Mutating a nanobody against a sigma-70 region 2 domain protein

The target was an RNA polymerase sigma-70 region 2 domain-containing protein from unclassified Gemmatimonadota.

Target sequence: MRTSEPCDTAGNPEVPDASLVARIATKRDRQALDLLYRRHGGALYDVALGIVPDPVEARRSVAWVFRQAWRTPALFGSTLVPVSAWLVELTRTDACARARNHRSNGNGQIRQAETSRDGVAQRRRAEP

Starting nanobody, numbered sequentially along the chain: EVQLVESGGGLVQAGGSLRLSCVASGITVSDNAMAWYRQPPGNERDWVATILSSLISYADSVKGRFTVSRDNAKNTLYLQMNSLEPEDTATYYCWDLFRDIWGQGTLVTVSS

Predicted complex (target, then binder):
Amino acid sequence: MRTSEPCDTAGNPEVPDASLVARIATKRDRQALDLLYRRHGGALYDVALGIVPDPVEARRSVAWVFRQAWRTPALFGSTLVPVSAWLVELTRTDACARARNHRSNGNGQIRQAETSRDGVAQRRRAEP
Amino acid sequence: EVQLVESGGGLVQAGGSLRLSCVASGITVSDNAMAWYRQPPGNERDWVATILSSLISYADSVKGRFTVSRDNAKNTLYLQMNSLEPEDTATYYCWDLFRDIWGQGTLVTVSS
Repeated sequence: MRTSEPCDTAGNPEVPDASLVARIATKRDRQALDLLYRRHGGALYDVALGIVPDPVEARRSVAWVFRQAWRTPALFGSTLVPVSAWLVELTRTDACARARNHRSNGNGQIRQAETSRDGVAQRRRAEP
Repeated sequence: EVQLVESGGGLVQAGGSLRLSCVASGITVSDNAMAWYRQPPGNERDWVATILSSLISYADSVKGRFTVSRDNAKNTLYLQMNSLEPEDTATYYCWDLFRDIWGQGTLVTVSS
């Protein structure tokens, strides 16, 4: 039995990412989502920051990715492709979109991209 | 303006094959997370498959029978459906994860 729990800030490596995703999908297990975030969030932030060199946008990209893991865990359900690969690729794709809008910035265009993506997701939560 | 337009649905006998297309405008399918969903008559939409970059995943019910691919020059996502069963009867939708936008759907009917 492994005993790496007390000092391992990356989480418990004995629980596979795929098992965490399955718990989100079948049981709406928020602790599984939290563990995925603790395990991968720092690395995903570094990926996003390397693409969009704006710490606020990089954090938003990581937050968005984990919202998708919560909303649509089925996306990550392939047994042939590691969950971490999906997380990295979603982060890269989202960060690239944010960086593209950032570089083409008149003030309204940054707000357009951010609002459109966040607004669609938030519309599902915040409908009047 | 983002639009997704599905086509290729129709009537097919059990055991048959059909290829669906989803033509996208306003986004580039290769730069996006795209998915197929289906809604059987009288039921909720079920996830079928997702493609993001070179990563693809499938629902267990379609693994080995369905294949997702894309043609970047035509900005089109495909769903090749083989060994069709009556339970595959549904309206099939293309979905863009990043913008949460759906196409209008294309009906597939599998008769015995």

All structures and binding outcomes here came from a prediction model, and none was measured.

The first mutant carried D100Y, for which the model predicted impaired binding. Asp100, in the binder's CDR3 loop, had formed a salt bridge with the target's Arg71. Tyrosine only grazed that arginine and the target's Trp64 and Gln68, so a charge pair had apparently been traded for a ring with little to rest on. The starting sequence remained the working design.

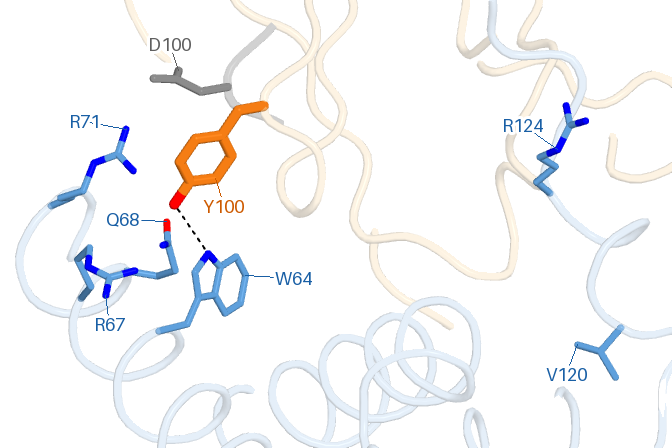
D100Y near the target's Trp64, Gln68 and Arg71, with the old side chain gray, the new one orange and target residues blue. These views use one predicted model apiece and draw its polar contacts as dashes; the text counts only contacts that most of the models share.

With L97V, the binder's predicted hold on the target loosened greatly. Leu97, also in CDR3, had packed against the target's Trp64, Gln68 and Leu75. With valine, the model could not place the binder reliably. Valine is hydrophobic too, but it is shorter and branches closer to the backbone, so it probably could not span those residues.

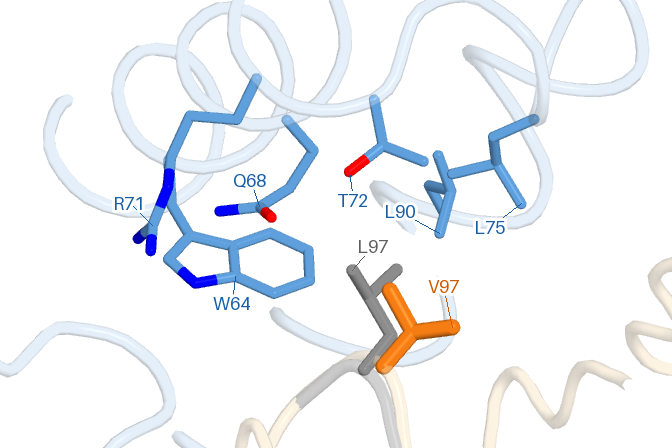
L97V with the target's Trp64, Gln68 and Leu75.

Together, I56R and S57A left the modelled hold looser than the working design's. In the binder's CDR2, Ile56 had brushed the target's Val81 and Trp86, while arginine brushed only Trp86. Ala57 lay against Trp86 as serine had, and the binder's Asp31 gained a salt bridge to the target's Arg100. These contacts did not explain the decline or single out either mutation.

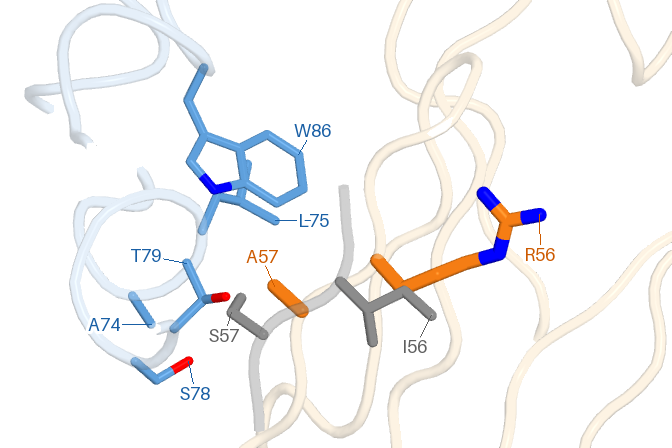
I56R and S57A near the target's Ser78, Thr79 and Trp86.

The L97H substitution sharply reduced predicted affinity. No dependable complex emerged to replace the one in which leucine met the target's Trp64, Gln68 and Leu75. Histidine's flat, polar ring was likely a poor substitute on this largely hydrophobic patch.

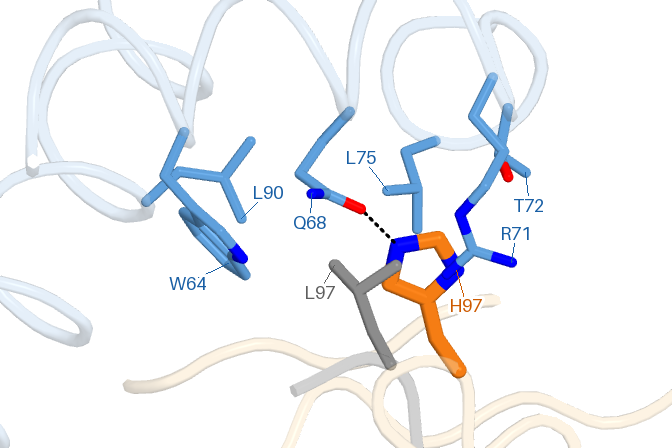
L97H with the target's Trp64, Gln68 and Leu75.

Set against the working design, S57G had the advantage in predicted binding. The binder's Ser57 had packed on the target's Trp86, whereas glycine only skimmed Trp86 and Ser78. Elsewhere, the binder's framework residue Lys63 gained a hydrogen bond to the target's Thr79, and its Asp100 lost the salt bridge. Removing the side chain may have let CDR2 settle more comfortably beside the target's loop. This mutant became the working design.

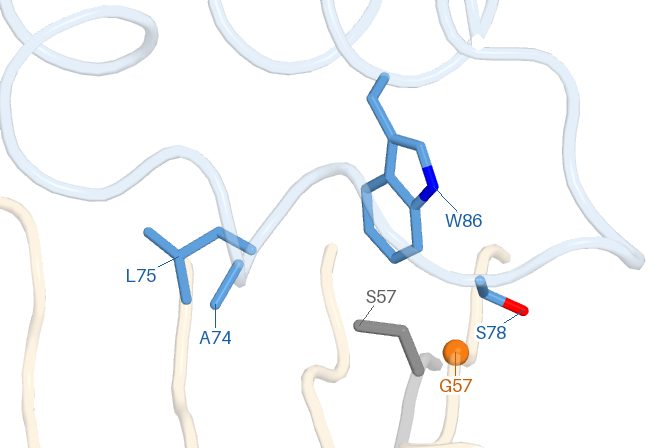
S57G beside the target's Ser78 and Trp86.

With L55F, computed binding went down steeply. Leu55 in the binder's CDR2 had nestled among the target's Val81, Ala85, Trp86 and Glu89, and phenylalanine left the model without a convincing pose. The ring kept the hydrophobic character, which suggested that its size or shape was the problem.

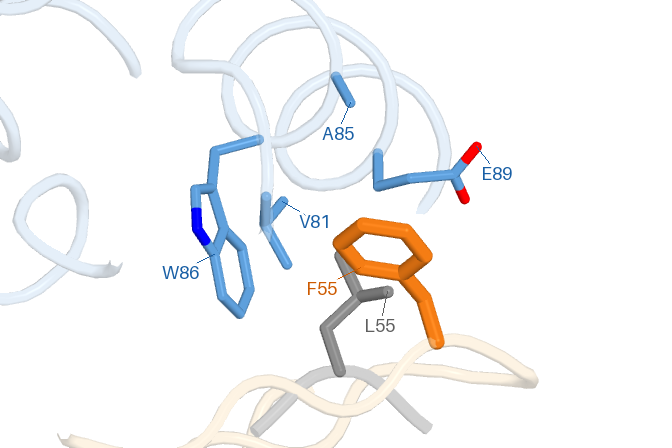
L55F among the target's Val81, Ala85, Trp86 and Glu89.

For F98L with D100F, the model reported severely impaired binding. The binder's Phe98 had covered the target's Trp64, Leu90, Thr93 and Asp94, but leucine kept only Trp64 and Asp94. Asp100 had been just touching the target's Arg125, and Phe100 did little more at Trp64 and Gln68. The binder shifted, its Leu52 leaving the target's Thr93 and its Ser53 leaving Glu89. Losing the broad ring at position 98 was a plausible cause, though neither mutation was tested alone.

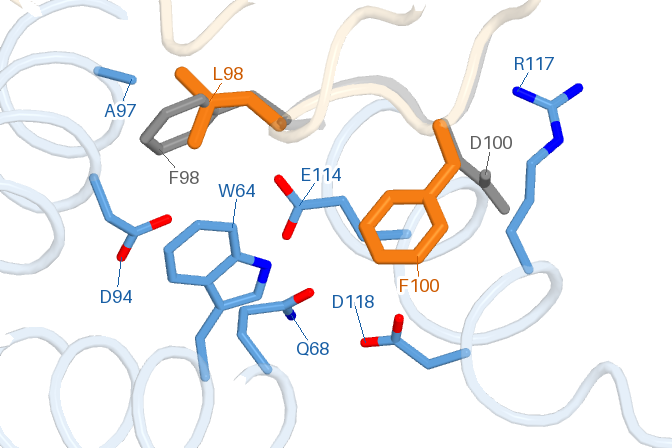
F98L and D100F near the target's Trp64, Gln68 and Asp94, with the old binder laid onto the new pose.

With G57S and L97A, the predicted hold became much looser. The binder's Gly57 had skimmed the target's Ser78 and Trp86, and Leu97 had packed on Trp64, Leu75 and Leu90, but the mutant could not be docked with confidence. Since G57S simply restored the starting serine, which had allowed a defined complex, the evidence pointed to alanine. Its lone methyl group presumably left leucine's space unfilled.

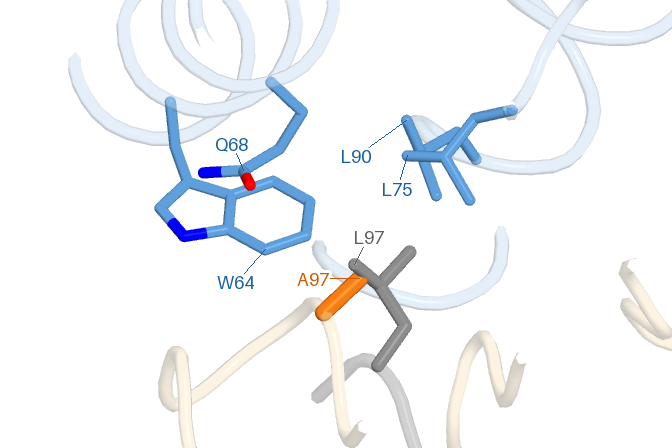
L97A with the target's Trp64, Leu75 and Leu90.

S53A and D100P left the computed hold weaker than that of the working design. Ser53 in the binder's CDR2 had packed on the target's Glu89 and hydrogen-bonded to it, while alanine, lacking the hydroxyl, hardly reached it. Pro100 lost aspartate's faint contact with the target's Arg125. The binder's Trp95 also came off the target's Leu75, and its Phe98 came off Leu90. Both the missing hydrogen bond and proline's constraint on CDR3 could have contributed.

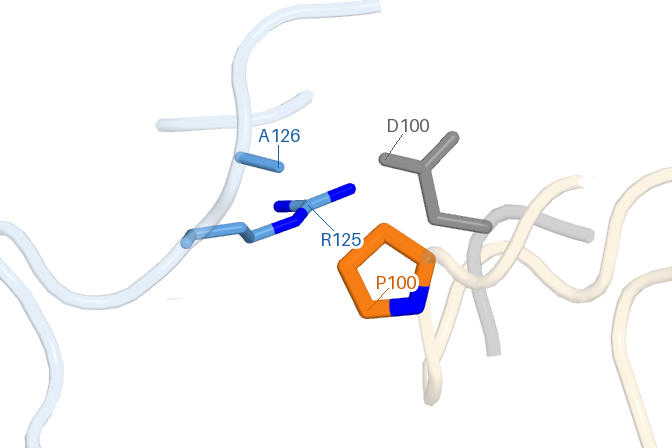
D100P near the target's Arg125 and Ala126.

The L55N substitution cut predicted affinity heavily. Leucine's contacts with the target's Val81, Ala85, Trp86 and Glu89 gave way to an uncertain pose. Asparagine is close to leucine in size but polar. Taken with the phenylalanine result, this suggested that the site needed both a hydrophobic surface and a leucine-like shape.

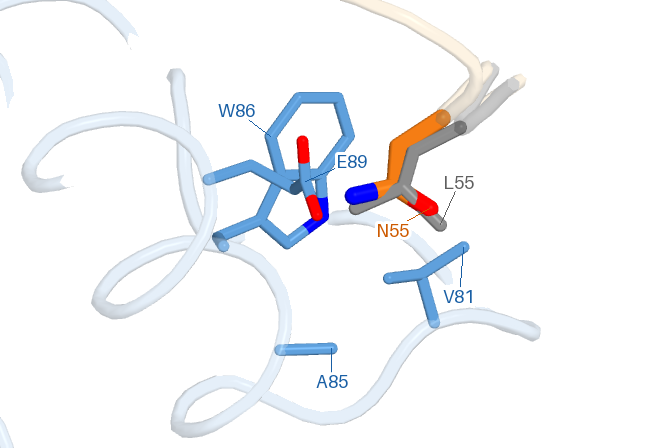
L55N among the target's Val81, Ala85, Trp86 and Glu89.

L97H came up again, now alongside Gly57, and predicted binding favored the working design by a wide margin. This time there was a pose to inspect. Of leucine's partners on the target, histidine kept Trp64 but lost Leu75 and Leu90. The binder's Ser53 also let go of the target's Glu89, and its Trp95 of Leu75. The polar ring seemed unable to engage the two target leucines, with effects that spread to CDR2.

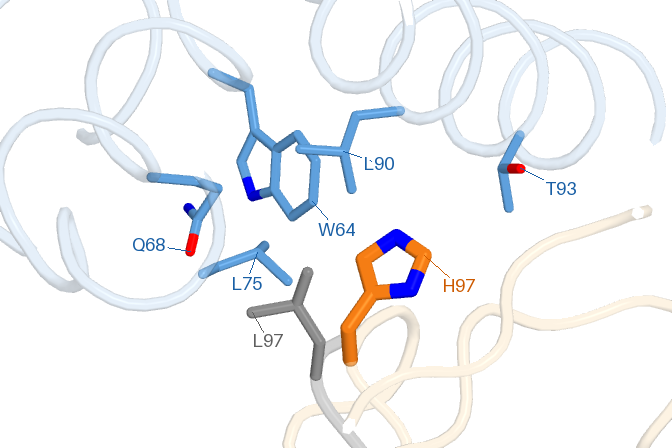
L97H with the target's Trp64, Leu75 and Leu90.

With L52R, modelled binding fell a long way. Leu52 in the binder's CDR2 had sat against the target's Trp86, Glu89, Leu90 and Thr93, and arginine produced no trustworthy pose. Although Glu89 offered an opposite charge, a long, charged side chain probably could not fit where leucine had lain against Trp86 and Leu90.

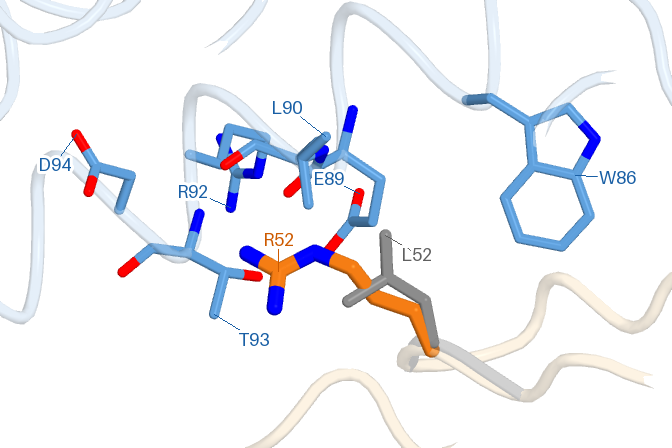
L52R laid onto the earlier design's pose, among the target's Trp86, Glu89, Leu90 and Thr93.

The prediction for Y58N with L97R was badly impaired binding. The binder's Tyr58 had made only a glancing contact with the target's Ser78, whereas Leu97 had packed on Trp64, Leu75 and Leu90. The model found no reliable arrangement for the mutant. A charge on that hydrophobic patch was the likelier culprit, given the earlier results at position 97, but the two effects could not be separated.

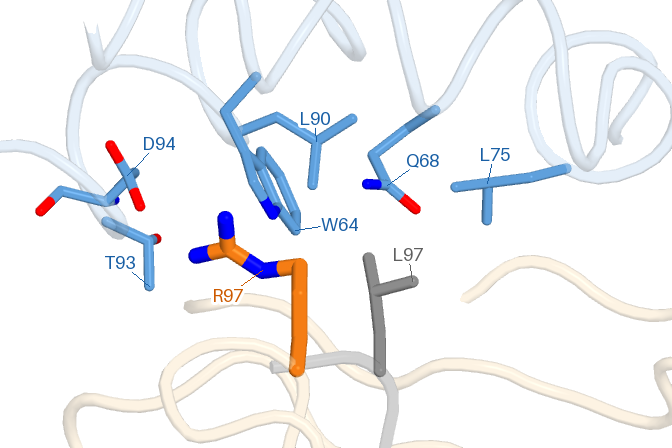
L97R with the target's Trp64, Leu75 and Leu90.

With Y58S, the predicted hold was about unchanged. Serine brushed the target's Ser78 just as tyrosine had, and the binder's Asp100 regained its salt bridge with the target's Arg71. The ring at this CDR2 position therefore seemed to add little to the interface. The working design kept Tyr58.

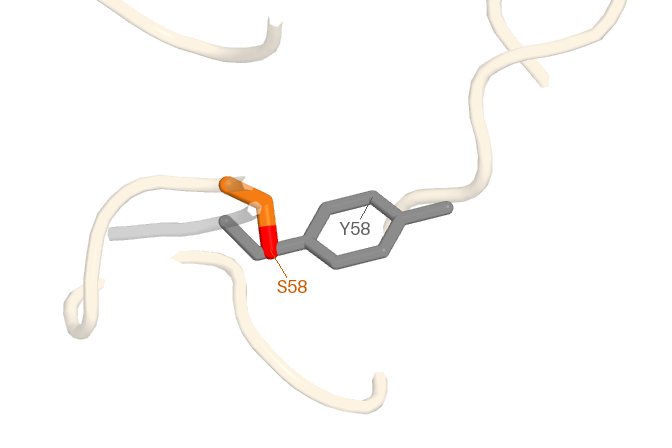
Y58S, with no target residue close enough to be drawn.

N32T left the modelled hold tighter than the working design's. Asn32, in the binder's CDR1, had no consistent contact with the target, and threonine just reached the target's Thr93. Meanwhile the binder's Trp95 lost its packing on the target's Leu75. So light a new contact hardly explained the gain, though the branched side chain may have steadied the loop. Thr32 joined Gly57 in the working design.

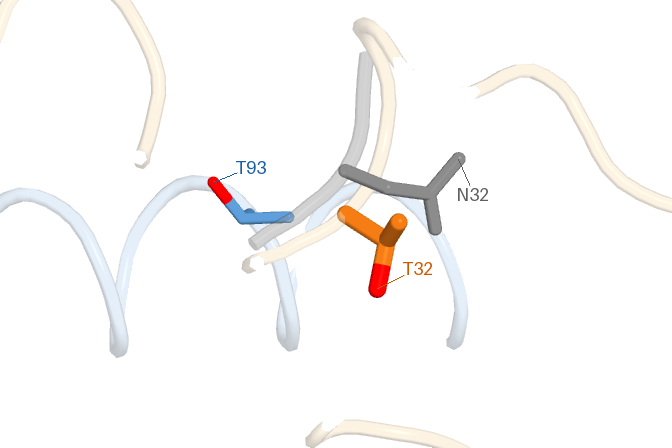
N32T beside the target's Thr93.

The L52Y substitution greatly reduced expected affinity. Tyrosine still packed on the target's Glu89, Leu90 and Thr93, and added hydrogen bonds to Thr93 and the backbone of Glu89. However, it gave up leucine's contact with the target's Trp86, and the binder's Phe98 came away from Asp94. As with arginine, a larger, more polar residue seemed to fit poorly, and the new hydrogen bonds did not compensate.

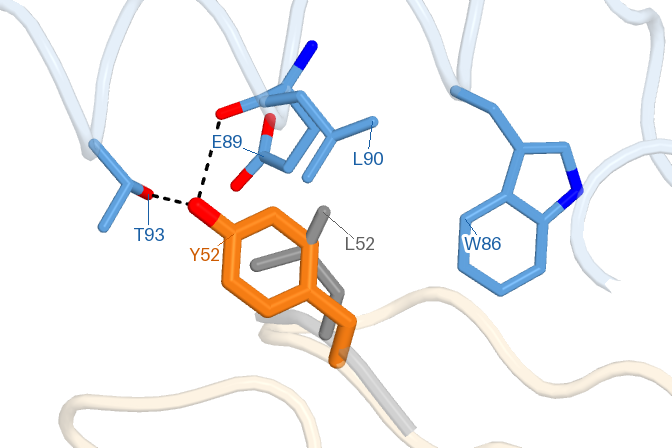
L52Y among the target's Trp86, Glu89, Leu90 and Thr93.

Compared with the working design, D31R with A33M came out ahead in predicted binding. In the binder's CDR1, Ala33 had scarcely reached the target's Leu90, but methionine packed on Leu75, Trp86 and Leu90. The binder's Trp95 gained packing on the target's Leu75, and its Leu97 on Leu90. Asp31 had grazed the target's Thr93, while Arg31 lay against the target's Arg100 despite their like charges. Methionine filling spare hydrophobic space was an appealing explanation, but arginines can also stack, and neither mutation was isolated. Both entered the working design.

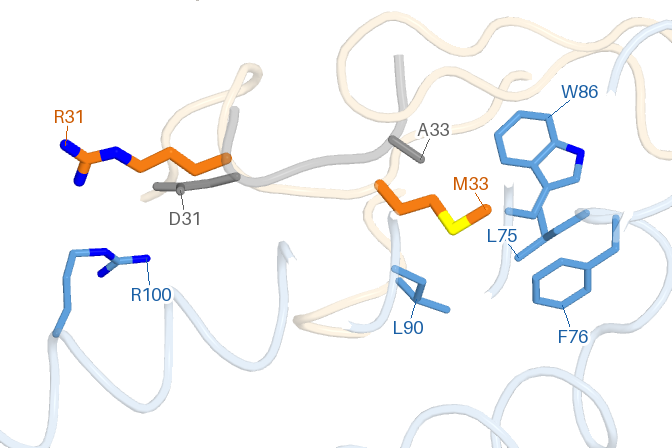
D31R and A33M with the target's Leu75, Trp86, Leu90 and Arg100.

With Y58M and L97Y, computed binding dropped sharply. The backbone of the binder's Tyr58 had by now formed a hydrogen bond to the target's Ser78, which Met58 merely brushed. Tyr97 hydrogen-bonded to the target's Gln68 and Thr72 and packed on Thr72 and Leu75, but abandoned Trp64 and Leu90. The pose moved, taking the binder's Met33 off the target's Trp86 and its Trp95 off Leu75. Since position 58 had tolerated serine, a misfit at 97 seemed the more probable cause.

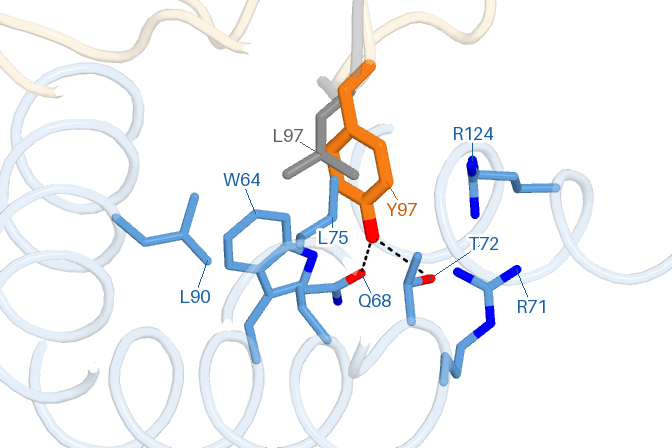
L97Y with the target's Trp64, Gln68, Thr72, Leu75 and Leu90.

For L55N with F98Y, the model predicted much poorer binding. The binder's Asn55 kept the target's Val81 and Trp86 but lost Ala85 and Glu89. Tyr98 kept the target's Trp64, Thr93 and Asp94 but lost Leu90 and Arg117. The binder's Arg31 also slipped off the target's Arg100, and its Leu52 off Thr93. L55N had already been very damaging alone, so the cost of the extra hydroxyl at position 98 remained unclear.

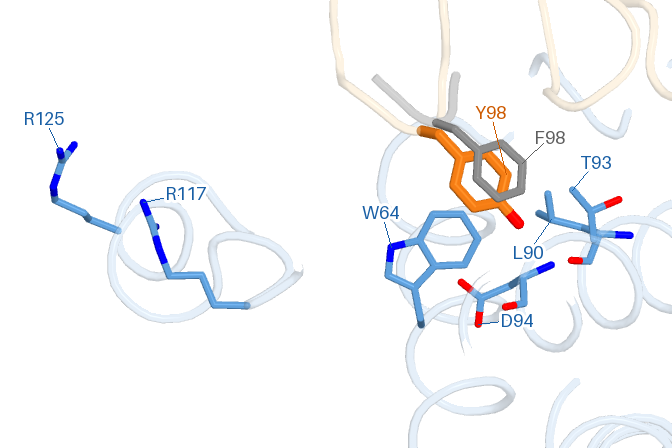
F98Y near the target's Trp64, Leu90, Thr93, Asp94 and Arg117.

The best design overall carried D31R, N32T, A33M and S57G. It was predicted to bind far better than the starting nanobody, with a confidently modelled interface.

Final sequence: EVQLVESGGGLVQAGGSLRLSCVASGITVSRTMMAWYRQPPGNERDWVATILSSLIGYADSVKGRFTVSRDNAKNTLYLQMNSLEPEDTATYYCWDLFRDIWGQGTLVTVSS

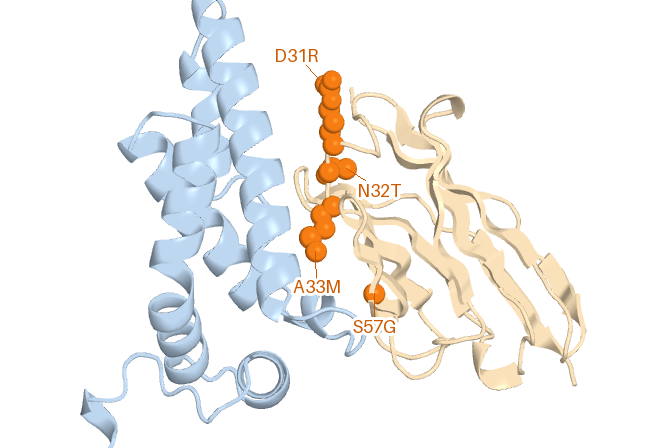
The final complex, with the target pale blue, the binder pale orange and the side chains that differ from the start as orange spheres.

The predictions favored close hydrophobic packing on the target's helices, around Trp64, Leu75, Trp86 and Leu90. The binder's Leu52, Leu55 and Leu97 carried much of this, and every mutant that replaced one of them fared far worse. Phe98 looked worth keeping, although it was only changed in pairs. The binder's Trp47, Thr50 and Trp95 completed the packing but were never varied.

Around that core, the predictions favored glycine at binder position 57, threonine at 32, and methionine at 33 together with arginine at 31. They also leaned toward keeping the binder's Ser53 for its hydrogen bond to the target's Glu89, and Asp100 opposite the target's Arg71, though that salt bridge came and went. Position 58 accepted a much smaller side chain.

What the predictions disfavored most was making the three leucines shorter, aromatic, polar or charged, even when the replacement brought new hydrogen bonds. The modelled gains came from adjusting lightly engaged positions nearby while leaving those leucines in place.